Scientist: The target is a type II toxin-antitoxin HicB family antitoxin from Chitinophaga: MERFSFDLPAKDYCPVKIQGYTFEDDQGCFHAHLPGLDLTGYGASRREAKDCLEVVLRAYFKDMLEKGLLEEDLAVRGWTFGDELIWPPLDDNTGLEDMLELIKSGSPVRGFTCTLDMPQPQAYVS

The starting binder is a nanobody, numbered sequentially: QVQLVESGGGLVQPGGRLRLSCAASGFTDNILLMQWYRQSPGTERELVAAIFMFGRFTDYGDSVKGRFTISRDNAKTTVYLEMNSLKPEDTATYYCSAYKDDRYYWGRGTQVTVSS

Here is the predicted structure of the unmutated complex.
């Protein structure tokens, strides 16, 4: 299981387990995608694509925390907030239709889980 | 040991209902997609329904759209097929399938017979 931890200026973090997948496109490029955040890393292998994805994630959270926009942007992406501090979107899965078509066509798709150390919803307010 | 166990098949009259279950066990990490297929003697297996084990996307074969519903319980790694308005043409062996790490895994199947 992968874990993405970011050394960012946040007061606290909440681990969130999310689902992603990797696939190879028709140009031979590998993608690592997180549907819950609609973020993608690319590379010459599944490992390289995941490494790229970690860089993309760090950049996204750094930018959102610096702007004080993380909670707002996650809400736009369909995340909901409850007793478990942050949830991935429950109903925004447009990328999954494309993934099913890849699977049906015989393209190798691999799922992965990761733990994302999500900044606490109020970490960027103070 | 990886295992898929279907249950809930049986004999039902036309217009009736059944609910199939498929429990997955022995998988050490994430199943990406679970599916129901069916096969009648002398025919090829046909996709009935598919559900990703995350998110809310589902897909159905054309002949069952609007009559069958696939759902899941991720806490138990179990998928269900609710079959309504059953027709004699739905008579088949129903197989549960899991897609994980570019491989398909199959259950033993459960028989559904729709007959007056």
């Amino acid at each position: 299981m992968e874990r993405f931890s970011f050394d960012l200026p946040a007061k606290d973090y909440c681990p969130v387990k999310i689902q992603g997948y990797t696939f190879e496109d028709d140009q031979g490029c590998f993608h690592a995608h997180l549907p819950g955040l609609d973020l993608t890393g690319y590379g010459a292998s599944r490992r390289e694509a995941k490494d790229c994805l970690e860089v993309v994630l760090r950049a996204y959270f750094k930018d959102m925390l610096e702007k004080g926009l993380l909670e707002e942007d996650l809400a736009v992406r369909g995340w909901t907030f409850g007793d478990e501090l942050i949830w991935p979107p429950l109903d925004d899965n447009t990328g999954l239709e494309d993934m099913l078509e890849l699977i049906k066509s015989g393209s190798p798709v691999r799922g992965f889980t990761c733990t994302l150390d999500m900044p606490q919803p109020q970490a960027y307010v103070s | 040991q990886v295992q898929l166990v279907e249950s809930g098949g049986g004999l039902v009259q036309p217009g009736g209902r059944l609910r199939l279950s498929c429990a997955a066990s022995g998988f050490t990490d994430n199943i990406l997609l679970m599916q129901w297929y069916r096969q009648s003697p002398g025919t090829e297996r046909e996709l009935v329904a598919a559900i990703f084990m995350f998110g809310r996307f589902t897909d159905y074969g054309d002949s069952v759209k609007g009559r069958f519903t696939i759902s899941r319980d991720n806490a138990k790694t179990t998928v269900y097929l609710e079959m309504n308005s059953l027709k004699p043409e739905d008579t088949a062996t129903y197989y549960c399938s899991a897609y994980k790490d570019d491989r398909y895994y199959w259950g033993r199947g459960t028989q559904v017979t729709v007959s007056s």

Where do they meet?

Colleague: The structures and outcomes are all model predictions, so experiments might show something different. The nanobody covers the target's helix around Leu96, Met99, Leu100 and Ile103, the loop before it, and the stretch from Pro108 to Thr113. Each mutant is compared with the template, the best design so far.

Scientist: Binder Phe54 touches target Gln19, Leu96 and Met99, Arg56 touches Asp91, and Phe57 touches Leu96, Glu97 and Leu100. Would Phe54Ile, Arg56Tyr and Phe57Val leave binding unaffected?

Colleague: No, binding is predicted to drop. The mutant has no reliable pose, so contacts can't explain why.

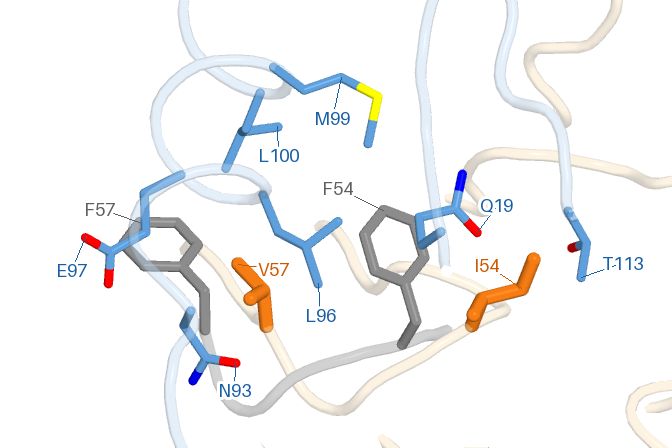
Phe57Val and Phe54Ile near target Gln19, Leu96 and Leu100, with old side chains gray, new ones orange and target residues blue. In every panel, a dashed line is a polar contact in that particular model; the discussion ignores those that don't recur across predictions.

Scientist: Binder Leu32 rests on target Met99, while Gly55 grazes Leu90 and Leu96. Do Leu32Val and Gly55Leu improve on the template?

Colleague: No, predicted binding declines sharply, and placement becomes uncertain. Valine may not reach Met99, or leucine may crowd the space beside glycine.

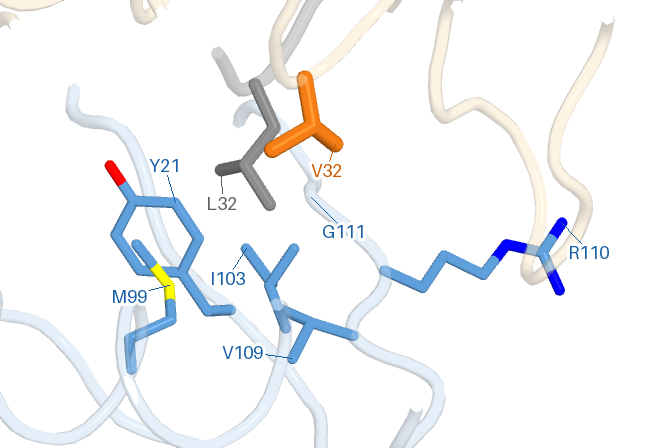
Leu32Val near target Met99, Ile103 and Val109.

Scientist: Would Gly55Ser and Arg56Lys hurt, at those same binder positions facing target Leu90, Leu96 and Asp91?

Colleague: No real effect is predicted, so the template stays. Ser55 meets target Leu90, and Lys56 keeps Asp91. Binder Tyr104 gains a hydrogen bond to the backbone of target Ile103, while binder Phe57 loses Leu100. Serine is small and lysine preserves the charge, which probably limits disruption.

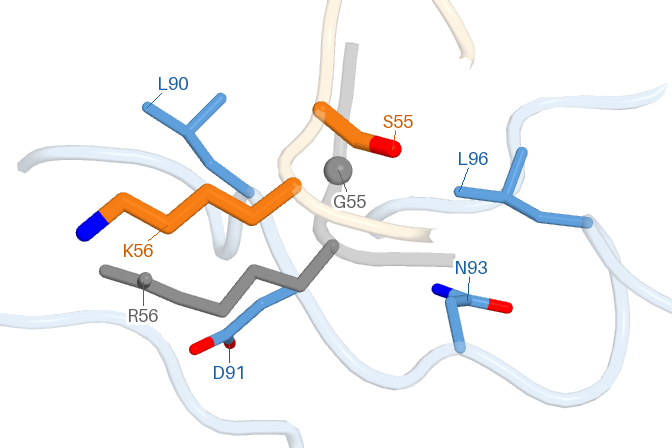
Arg56Lys and Gly55Ser near target Leu90, Asp91 and Leu96.

Scientist: Binder Asn30 hydrogen-bonds to target Thr113. Tyr99 lies against Ile103 and Val109, hydrogen-bonding to the latter's backbone. Good or bad: Asn30Tyr with Tyr99Leu?

Colleague: Very bad, by prediction, with no dependable pose. Leucine lacks tyrosine's hydroxyl, and a bulky ring may not replace asparagine's amide, so either hydrogen bond could be the costly loss.

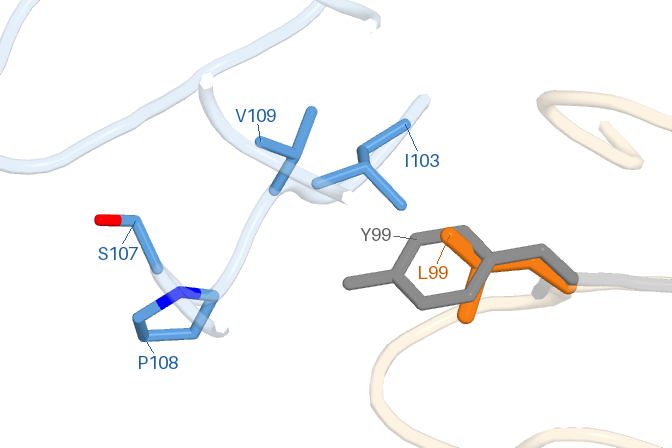
Tyr99Leu, overlaid on the earlier design's pose, near target Ile103, Pro108 and Val109.

Scientist: Binder Asp102 touches target Pro108 and forms a salt bridge with Arg110. Rate Asp102Thr together with Phe54Ile and Arg56Tyr, at the positions facing Met99 and Asp91.

Colleague: Very harmful, the prediction says, and the binder has no clear placement. Threonine cannot supply the negative charge for Arg110, although the other mutations may share the blame.

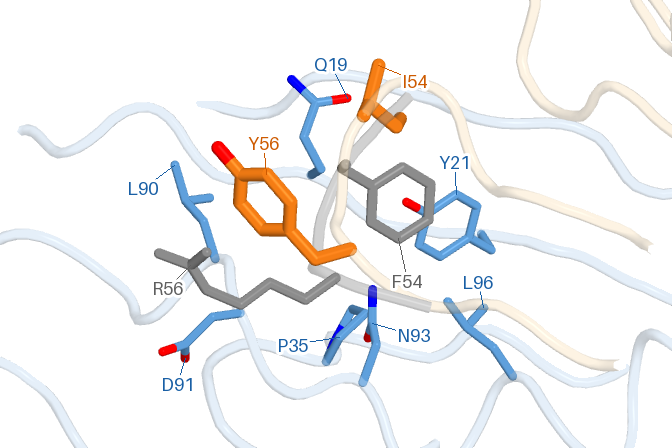
Phe54Ile and Arg56Tyr near target Gln19, Asp91 and Leu96.

Scientist: Binder Phe52 covers target Leu96, Met99 and Leu100, and Arg56 still meets Asp91. Would Phe52Val with Arg56Tyr leave binding unchanged?

Colleague: No, predicted binding rises, and this becomes the template. Val52 keeps target Leu96 and Met99, while Tyr56 brushes Leu90 and Leu96. A smaller hydrophobic residue may let the binder settle against the helix, but neither mutation is tested alone.

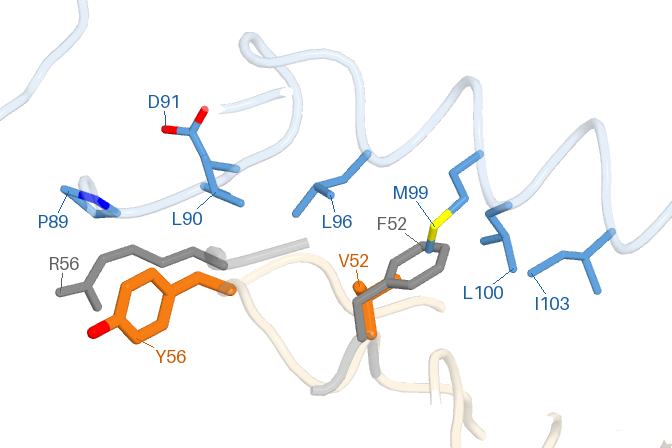
Phe52Val and Arg56Tyr near target Leu90, Leu96 and Met99.

Scientist: Binder Val52 now sits on target Leu96 and Met99, with Gly55 skimming Leu90 and Leu96. Are Val52Pro and Gly55Pro an improvement?

Colleague: No, expected binding falls steeply, without a trustworthy pose. Proline restricts the backbone and removes its amide hydrogen, so the pair may distort CDR2, the binder loop facing this helix.

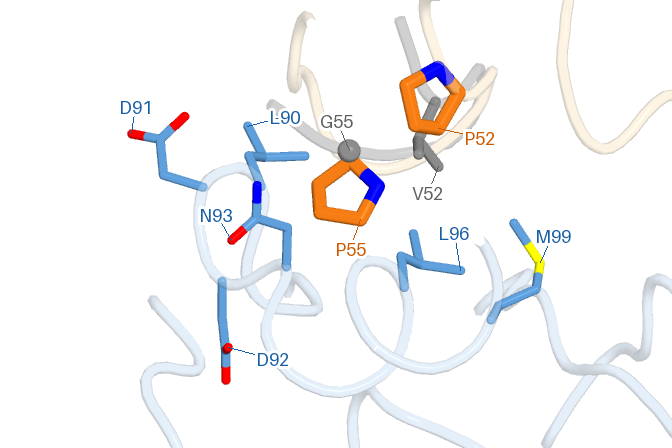
Gly55Pro and Val52Pro near target Leu90, Leu96 and Met99.

Scientist: Binder Phe54 contacts target Gln19, Pro35, Leu96 and Met99. Gly55 remains near Leu90, and Tyr99 holds Ile103 and Val109. Would Phe54Tyr, Gly55Ile and Tyr99Ser hurt?

Colleague: Yes, they're predicted to hurt badly, and no convincing pose emerges. Serine gives up the ring at 99, while the other mutations add bulk where there may be little room.

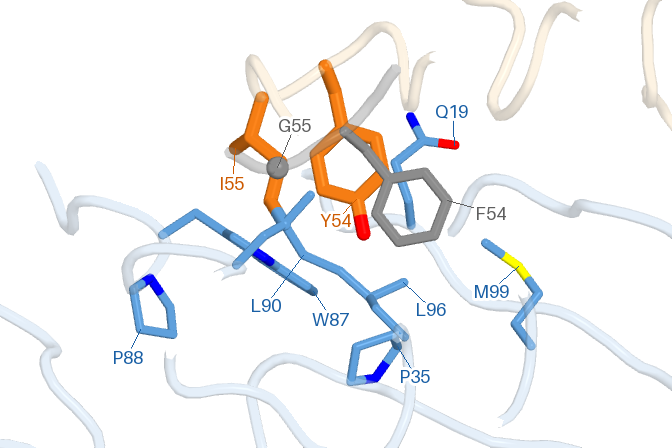
Phe54Tyr and Gly55Ile near target Gln19, Pro35 and Leu96.

Scientist: Binder Leu33 lies on target Leu100 and Ile103, and Phe54 and Phe57 both touch Leu96. Good or bad: Leu33Tyr, Phe54Lys and Phe57Leu?

Colleague: The prediction is very bad, with the pose unresolved. Lysine brings charge to a largely hydrophobic patch, and tyrosine may be too large at 33. Neither explanation is isolated.

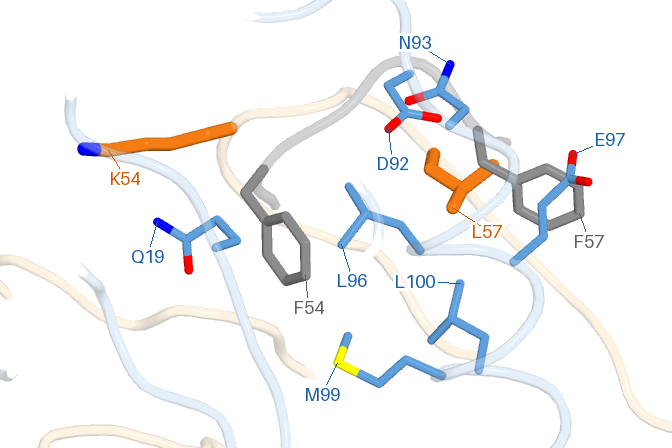
Phe57Leu and Phe54Lys near target Gln19, Leu96 and Leu100.

Scientist: Binder Phe54 still meets target Gln19, Pro35, Leu96 and Met99, while Tyr104 only grazes Ile103. How do you rate Phe54Ile with Tyr104Gln?

Colleague: Beneficial, by prediction, and both enter the template. Ile54 keeps target Gln19, Leu96 and Met99, trading Pro35 for Gly20. Gln104 makes no lasting contact. Isoleucine may fit more snugly, though the earlier mutants carrying it fare worse. Those still have Phe52, so its neighbors may matter.

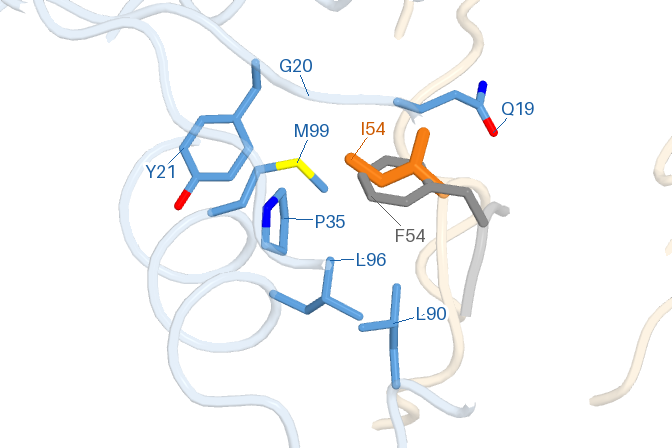
Phe54Ile near target Gln19, Gly20, Leu96 and Met99.

Scientist: Binder Leu32 now reaches target Met99, Ile103, Val109, Arg110 and Gly111. Leu33 covers Leu100 and Ile103, and Tyr56 skims the loop around Asp91. Would Leu32Gly, Leu33Val and Tyr56Trp leave binding unaffected?

Colleague: No, modelled binding drops greatly, and the pose is doubtful. Removing one leucine side chain and shortening the other probably hollows out the hydrophobic center. Tryptophan's part is unclear.

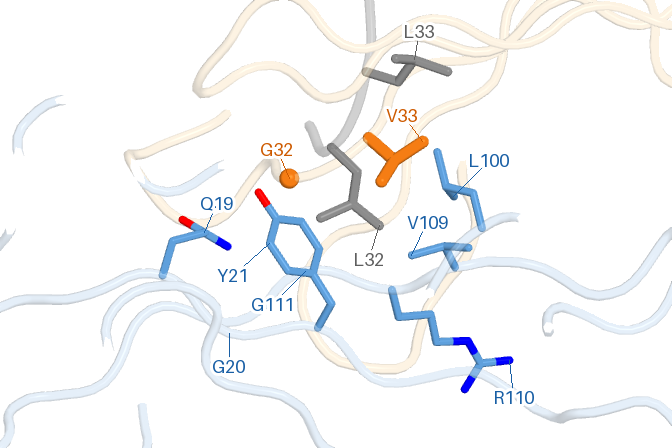
Leu32Gly and Leu33Val near target Leu100, Val109 and Gly111.

Scientist: Binder Leu32 sits between target Met99 and Val109, Phe57 covers Leu96, Glu97 and Leu100, and Asp101 lightly touches Val109 and Arg110. Do Leu32Ile, Phe57Leu and Asp101Gly beat the template?

Colleague: No, predicted binding is much weaker, with no settled pose. Isoleucine branches closer to the backbone than leucine and may fit poorly at 32. Glycine also removes a negative charge near Arg110 and may loosen CDR3.

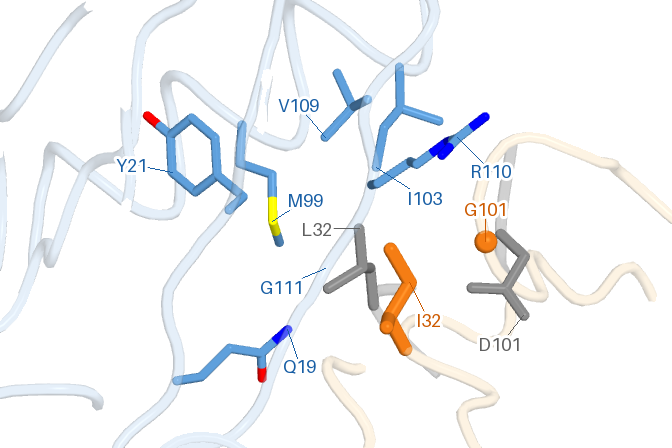
Leu32Ile and Asp101Gly near target Met99, Val109 and Arg110.

Scientist: Binder Asp29 and Gln104 have no lasting contacts, while Phe57 remains on target Leu96, Glu97 and Leu100. Would Asp29Glu, Phe57Val and Gln104Tyr hurt?

Colleague: No, they're predicted to help, and all three join the template. Val57 contacts target Asn93, Leu96 and Glu97. Glu29 brushes Met1 and Thr113, and the restored Tyr104 brushes Ile103. Binder Asp59 leaves target Leu100 and no longer sits close to Glu101. Less bulk at 57 and relief of that charge repulsion may both contribute.

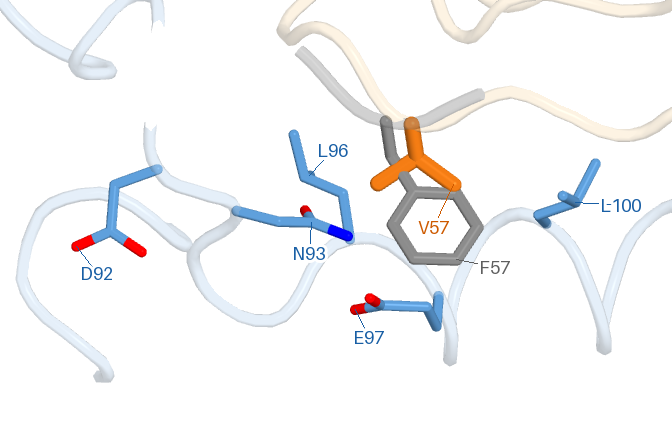
Phe57Val near target Asn93, Leu96 and Glu97.

Scientist: Binder Leu32 keeps its place among target Met99, Ile103 and Val109. Gly55 grazes Pro88 and Leu96, and Tyr104 grazes Ile103. Good or bad: Leu32Glu, Gly55Val and Tyr104Ser?

Colleague: Very bad in the prediction, which finds no firm placement. Glutamate would bury a charge among hydrophobic residues, and valine may crowd position 55. Position 104 seems less likely to be responsible, having already accepted glutamine.

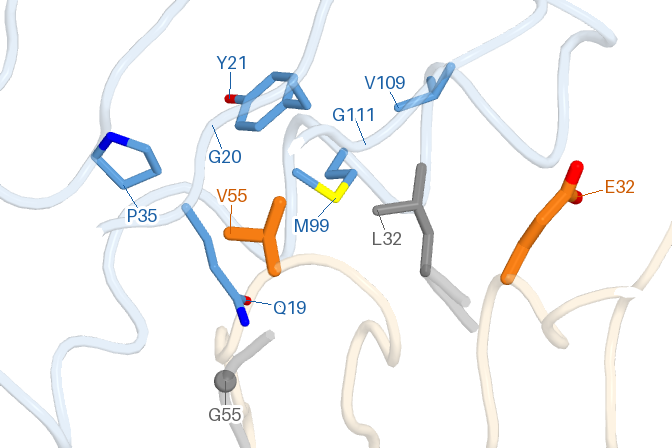
Leu32Glu and Gly55Val near target Met99, Val109 and Gly111.

Scientist: Binder Val52 contacts target Leu96, Met99 and Leu100, and Tyr56 now rests on Pro88 and Leu90. Rate Val52Pro with Tyr56Arg.

Colleague: Strongly harmful to predicted binding. Arg56 forms a salt bridge with target Asp91, but Pro52 only skims Leu96 and Met99. The charge pair apparently cannot make up for looser hydrophobic packing or a strained loop.

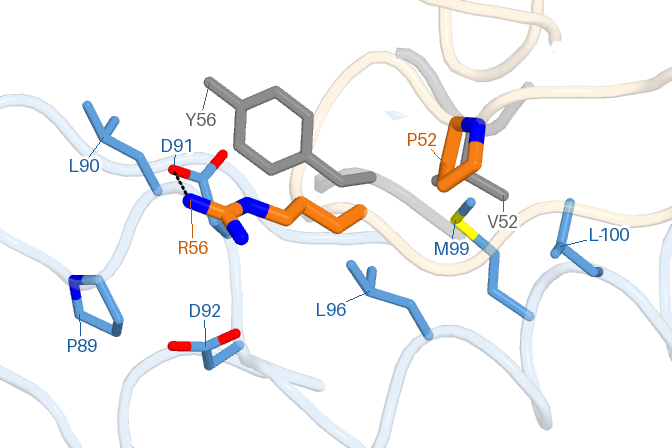
Tyr56Arg and Val52Pro near target Asp91, Leu96 and Met99.

Scientist: Which design comes out best overall?

Colleague: The one carrying Asp29Glu, Phe52Val, Phe54Ile, Arg56Tyr and Phe57Val: QVQLVESGGGLVQPGGRLRLSCAASGFTENILLMQWYRQSPGTERELVAAIVMIGYVTDYGDSVKGRFTISRDNAKTTVYLEMNSLKPEDTATYYCSAYKDDRYYWGRGTQVTVSS

Its predicted binding is far better than the starting nanobody's, with moderate confidence in the interface. It includes all three mutations of the first mutant, which suggests that their value depends on context, perhaps especially on Val52.

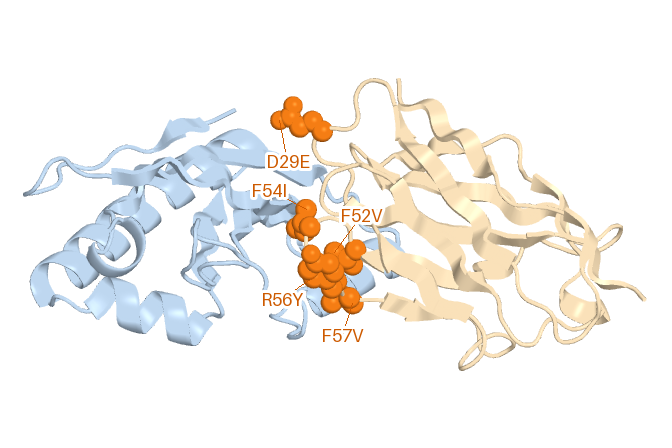
The final complex, with the target pale blue, the binder pale orange and the side chains that differ from the start as orange spheres.

Scientist: So what does this target want from a binder?

Colleague: The predictions favor compact hydrophobic side chains against the target's helix around Leu96: valine at binder positions 52 and 57, and isoleucine at 54. Leu32 and Leu33 cover the region around target Ile103, and Tyr56 rests on Pro88 and Leu90.

Polar contacts frame that center. Binder Asn30 hydrogen-bonds to target Thr113, and Tyr99 and Asp102 to the backbone of Val109. Binder Asp59 pairs with target Lys104, and Asp101 with Arg110.

The predictions argue against replacing Leu32, Leu33 or Tyr99, removing the acids near target Arg110, putting proline at 52 or 55, adding charge at 32 or 54, or going larger than serine at 55. Every mutant combines mutations, so these preferences for individual positions remain inferences.